Side-chain replacements in a minibinder against a bacterial sugar transferase domain

The surface covered by this binder lies on a bacterial sugar transferase domain-containing protein from Alphaproteobacteria. It comprises a hydrophobic helix, a second patch rich in aromatic side chains, and loops that offer polar side chains and exposed backbone. The binder was a 65-residue miniprotein that met this surface with two helices.

Target sequence: MTGGGPAVIKHMRLGPSGSVFPCLKFRTMVVDATDVLARHLENDPAAREEWQQNHKLKNDPRITPIGAVLRKTSLDELPQLFNVLWGHMSLVGPRPITSAEVPHYNKAMHLYYQTRPGITGLWQISGRNKVSYSQRVKLDEEYVTKWSFKRDIMILLKTAVCVIMMDGSC

Starting binder: SHHLSREELLELKANTEDFLVAAFLIFPFSTFGDPGDPRTRRVIEYSESKFEESLRGIIEVLKRQ

Structure prediction before any mutation:
């Protein structure tokens, strides 16, 4: 995990009222990930074709052995507990987005800014990457407008089930 | 009355989450953290501060009811 590079990396995201915060994750890739990918694609025609088609690899040589476990268990996001204590994030909330994603949220941004983005959320338990971007925006709108403690508890429980089962369909 | 405004409920949510996260962090850092690393000490001290602050915030919201 920490083979000569930082243990924790920062991805900039939008928070309440338009502030920007460093969303924390454990580093799951080797420090020279760009070079490793380039060499892999150069040396493996099947991998090159897979990358050109999908922009991802089933057997990604950039991911460390510890990184693979962290990603599968979602433990790479544990440093975000500090984001919660620092007031950037909530345990449950809308999906943290980048500044480039603002046009896709459009009118929904006023709802996004009303709460802190979540480590998990309705977006996480509702098919995650299997729903369209516009459907994710609608899920965030629904969460903010219909928020309750009961829904937060249900989302946390369903997230825990998804993590335990290591199921990417969540 | 027993009704909390949306603002009060969001305040309670934030305090409850801070309380739980702070409690979750205090034990492993105090037990397994490197006591010679000043970052370990800062994490513990900050988490204890947030634990107390969030608990007080929960109590204050509930007292107003």

No experiment lies behind what follows: all structures and effects on binding were computed. Each mutant was made from the current lead, initially the starting binder, and compared with it.

The first mutant was L10K/S47N. L10, on the binder's first helix, rested against target W147, while S47, on the second, only grazed target L85. The pair was predicted to be very harmful, and no reliable bound arrangement emerged. Putting a charge in place of a hydrophobic partner for the tryptophan may have been costly, although neither replacement was tested alone.

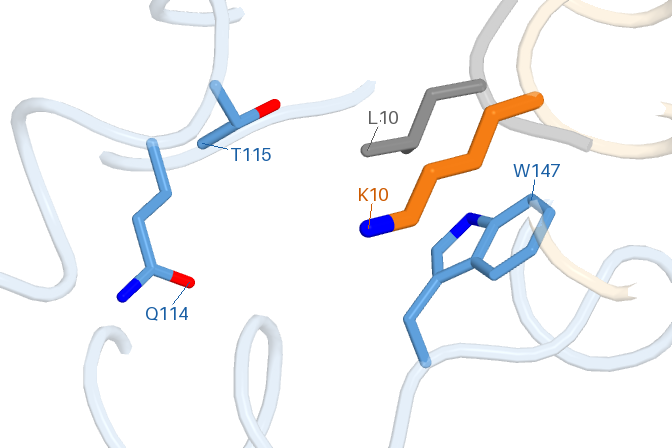
L10K beside target Q114, T115 and W147, with the old side chain gray, the new one orange and target residues blue. In every panel, a dashed line is a polar contact in that particular model; some don't hold up in repeat predictions, and the text doesn't count them.

In K13V/V21I, the original lysine hydrogen-bonded to target S90, Y143 and the V92 backbone, lay against W147 and F149, and formed a salt bridge with D152. Binder V21 sat among target L81, V84, L85 and L91. This mutant was expected to be a much weaker binder and could not be placed with confidence. Valine can make none of lysine's polar side-chain contacts, a plausible cause, though the larger isoleucine may have contributed.

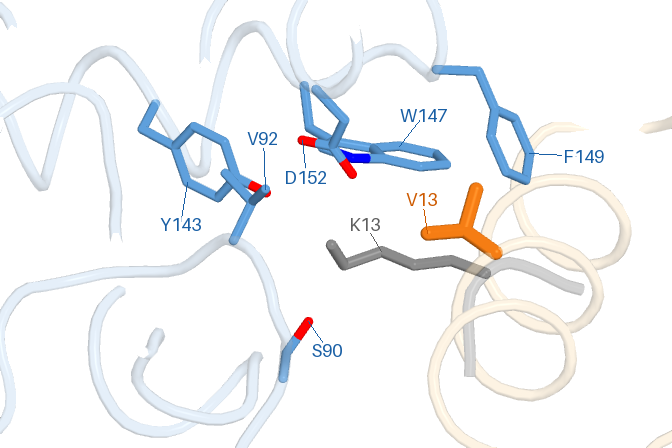
K13V overlaid on the earlier pose, with target S90, V92, Y143, W147, F149 and D152.

E17L changed a glutamate that touched target S90 and L91, hydrogen-bonding to the serine and the leucine's backbone, while lying near the like charge of D152. The replacement was predicted to be severely harmful, leaving the complex uncertain. Those hydrogen bonds, which leucine's side chain cannot make, probably outweighed any repulsion.

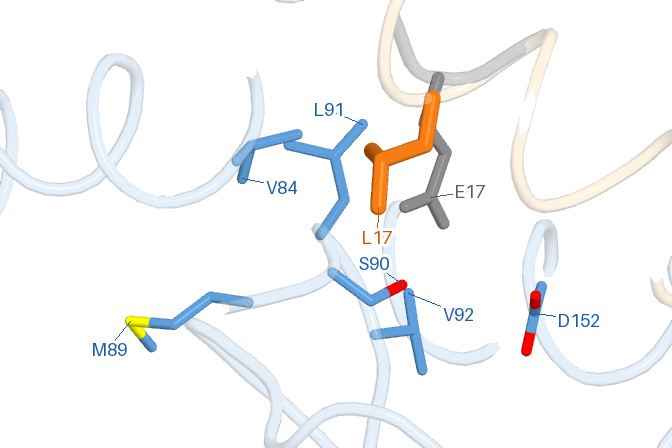
E17L overlaid on the earlier pose, near target S90, L91, V92 and D152.

K13F/V43W put aromatic rings in place of the lysine paired with target D152 and a second-helix valine touching target F82. A far weaker binder was expected, with no dependable pose. Phenylalanine might suit the nearby target aromatics but cannot supply the salt bridge or hydrogen bonds. The tryptophan's share of the effect was unknown.

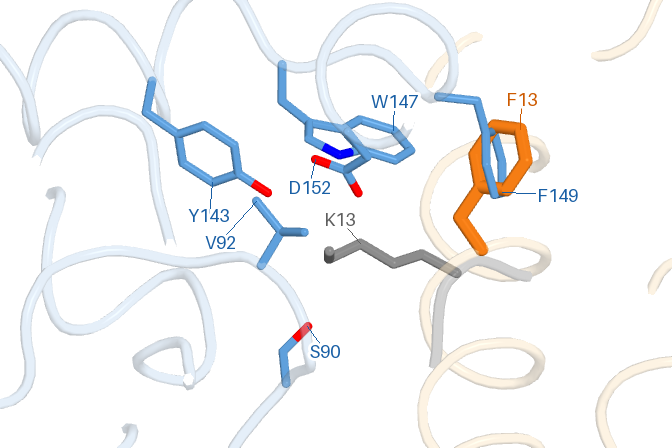
K13F superimposed on the earlier pose, among target S90, Y143, W147, F149 and D152.

E17A/Y46E altered the glutamate bonded to the target's S90 loop and a second-helix tyrosine that leaned on target L85 and W86 and hydrogen-bonded to the L85 backbone. Together they were predicted to be very harmful, and the binder's position became unclear. Lost loop hydrogen bonds would fit the E17L result, but a new charge beside hydrophobic residues could also have mattered.

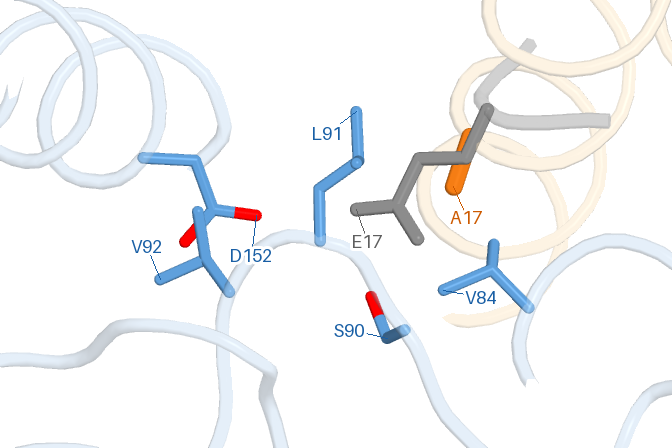
E17A with target V84, S90, L91, V92 and D152.

F29Y added a hydroxyl to a first-helix ring that touched target F82. It was predicted to be very helpful, and this mutant became the current lead. The tyrosine met the same phenylalanine, so the contacts did not explain the gain.

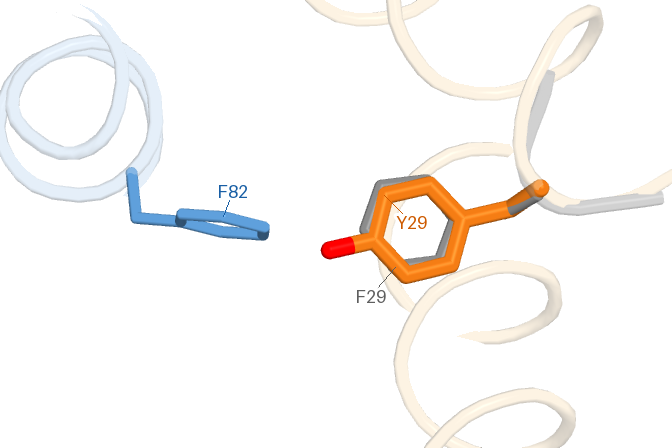
F29Y next to target F82.

V21A shortened the side chain nestled among target L81, V84, L85 and L91. The mutant was expected to bind much more weakly. Alanine kept the first three contacts but no longer reached L91. Binder E17, L20 and L25 gained contacts, while R6, K13 and Y46 each lost a hydrogen bond. An underfilled site may have shifted the whole interface.

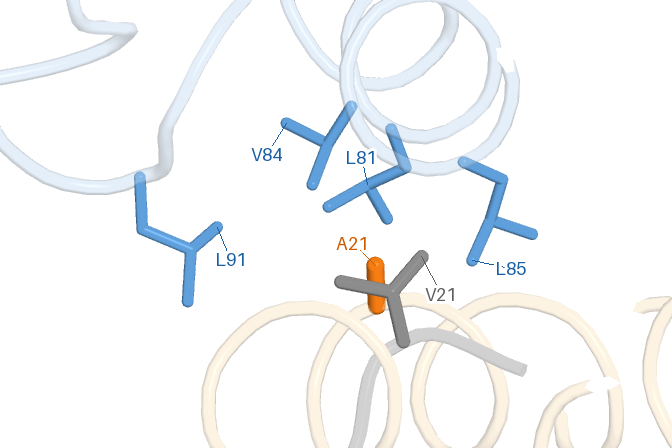
V21A among target L81, V84, L85 and L91.

V21Y put a large ring at the same hydrophobic site. It was predicted to be highly harmful, and no convincing complex was found. Tyrosine was probably too bulky, which together with the alanine result suggested a narrow size preference.

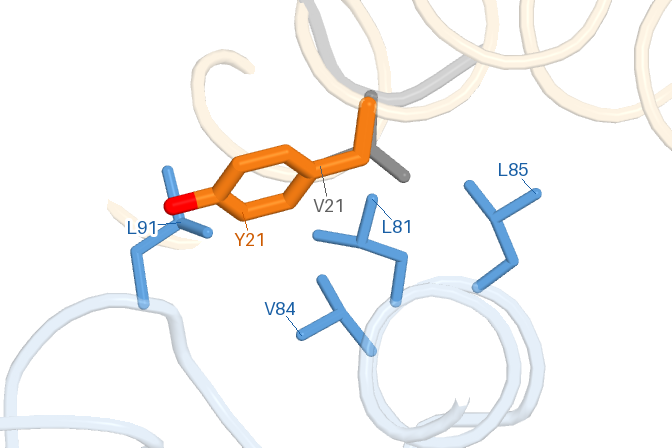
V21Y overlaid on the earlier pose, with target L81, V84, L85 and L91.

L9F/K13R enlarged a first-helix leucine touching target W147 and the lysine bonded to target S90, Y143, V92 and D152. The expectation was a much weaker binder, without a trustworthy pose. Keeping the positive charge was not enough here, perhaps because arginine could not match lysine's geometry or because phenylalanine crowded the tryptophan.

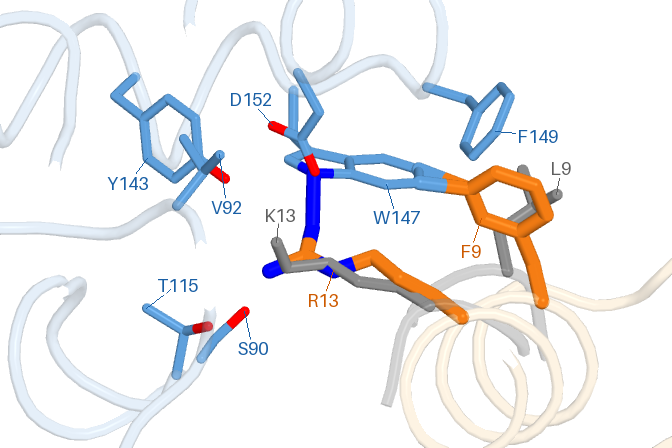
L9F and K13R near target S90, Y143, W147, F149 and D152.

S1Q changed the binder's first residue, in a loop with no lasting target contact. It was predicted to be very harmful. Glutamine made no steady contact either, so the interface offered no explanation.

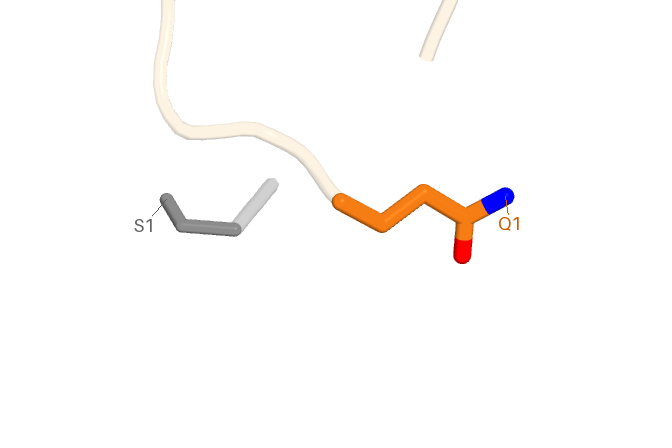
S1Q with the old binder laid onto the new pose and no target residue close enough to draw.

A14F replaced a first-helix alanine that just brushed target R116. This mutant was expected to be a stronger binder and became the current lead, retaining F29Y. The ring settled against R116, although binder V21 lost touch with target V84, and binder Y29 with target F82. Aromatic rings pair well with arginine, and covering this one likely supplied the gain.

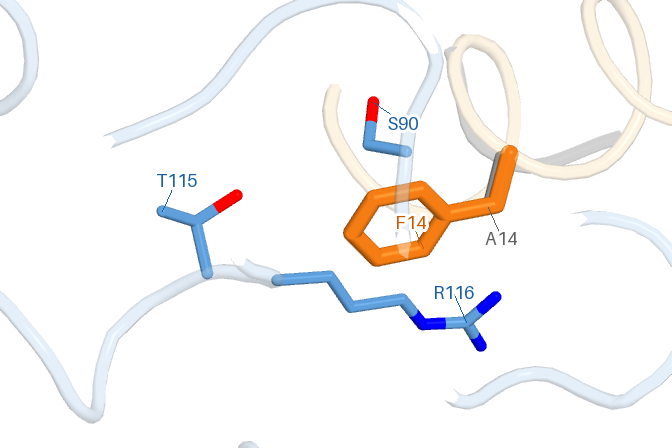
A14F beside target S90, T115 and R116.

L10P/E17K changed the leucine on target W147 and the glutamate bonded to target S90 and L91. The combination was predicted to be severely harmful. The binder adopted a different pose, in which neither new residue held a steady contact. Proline tends to break helices and lysine's side chain cannot accept hydrogen bonds, so either could have been responsible.

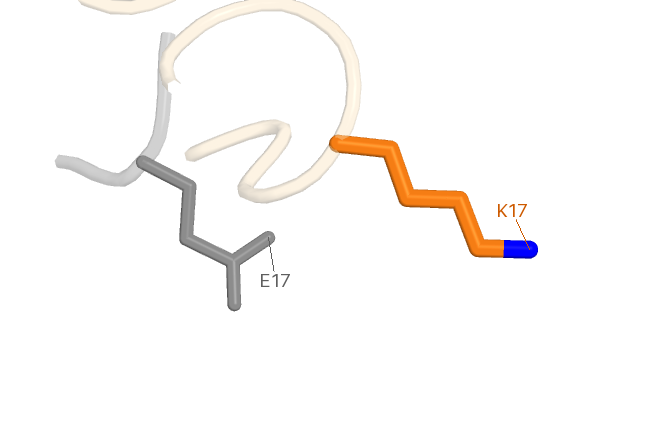
E17K with the old binder laid onto the new pose and no target residue within drawing distance.

F14E/Y46L exchanged the rings resting on target R116 and on target L85 and W86. A far weaker binder was expected. Binder E14 formed a salt bridge with R116, but L46 reached only L85, and binder D18 lost its contact with that leucine. The new charge pair apparently could not make up for the lost aromatic packing.

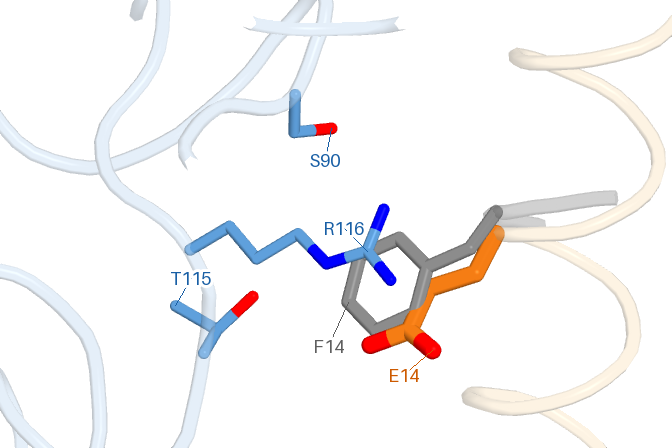
F14E with target S90, T115 and R116.

K13E/F14W reversed the charge facing target D152 and enlarged the ring on target R116. It was predicted to be very harmful. Binder W14 still lay against R116, whereas E13 lost the lysine's hydrogen bonds and salt bridge and brought a negative charge close to D152. The reversal was the likelier cause, though it was not isolated.

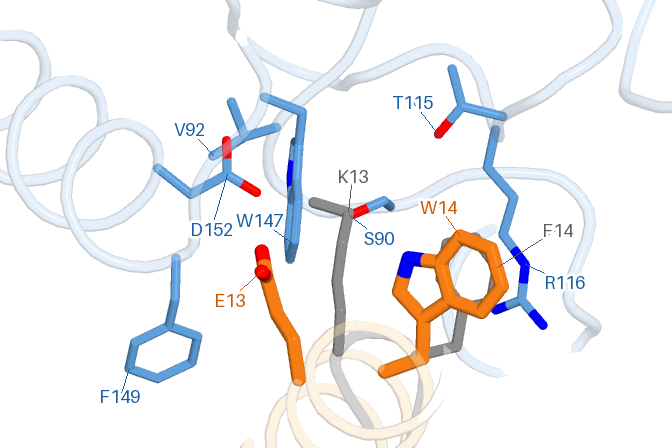
K13E and F14W near target S90, R116, W147, F149 and D152.

F14A/V21K removed the ring from target R116 and put a charge at the position touching target L81, L85 and L91. The mutant was expected to be a much weaker binder, and its placement was unreliable. It undid a favorable replacement, and burying lysine among leucines probably added a further cost.

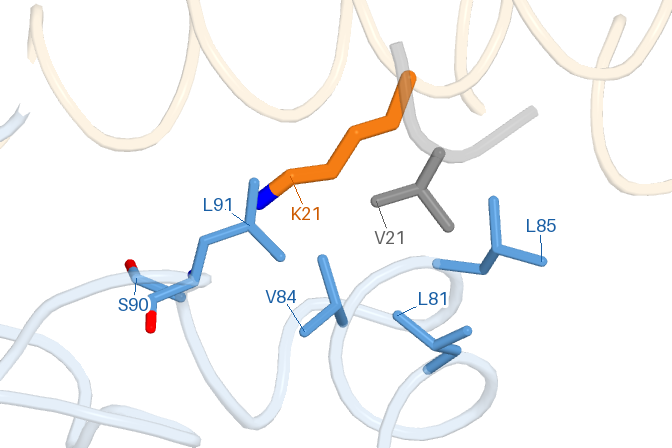
V21K among target L81, V84, L85, S90 and L91.

E8D/D18I changed two first-helix acids: E8 had no stable target contact, and D18 touched target L85. The pair was predicted to be helpful, and both replacements entered the current lead. D8 remained out of contact, while I18 met target V84. Binder F14, V21 and L25 gained contacts with target T115, V84 and L85, respectively, though binder V21 left target L91 and binder K50 lost a hydrogen bond to the target's L85 backbone. Isoleucine plausibly suited this hydrophobic helix better than aspartate, but the two replacements were not separated.

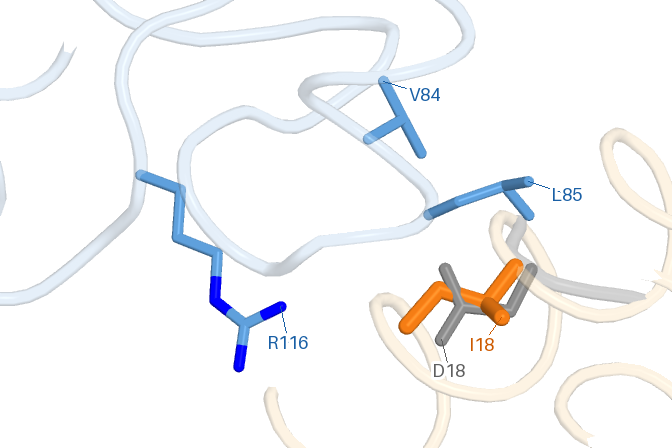
D18I beside target V84, L85 and R116.

The best design overall carried E8D/A14F/D18I/F29Y. It had a confidently modelled interface and was expected to be a much stronger binder than the starting design.

Final binder: SHHLSREDLLELKFNTEIFLVAAFLIFPYSTFGDPGDPRTRRVIEYSESKFEESLRGIIEVLKRQ

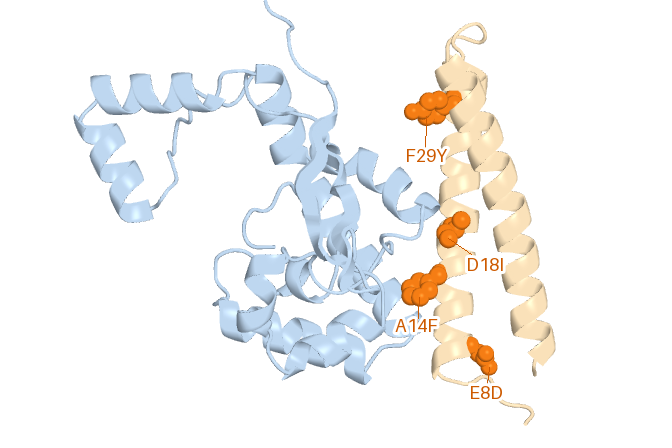
The whole final complex, with the target pale blue, the binder pale orange and side chains that differ from the start as orange spheres.

For this target, the predictions favor a polar center flanked by hydrophobic packing. At the center, they favor lysine at binder position 13, reaching target S90, V92, Y143 and D152, and glutamate at 17, bonding to target S90 and L91. Every mutant that changed either fared much worse, although only position 17 was tested alone. On one side, binder leucines 9, 10 and 12 cover target W147 and F149. On the other, binder V21, F24, L25, V43 and Y46 cover the helix from target L81 to W86, with valine preferred at 21 over both alanine and tyrosine.

The predictions also favor phenylalanine at binder position 14 against target R116, tyrosine at 29 near target F82 and, less certainly, isoleucine at 18 against target V84. They argue against trading the central hydrogen bonds for hydrophobic contact and against greatly changing the size of residue 21. On the evidence of paired replacements only, they also discourage proline at binder position 10 and charges at 10, 21 or 46.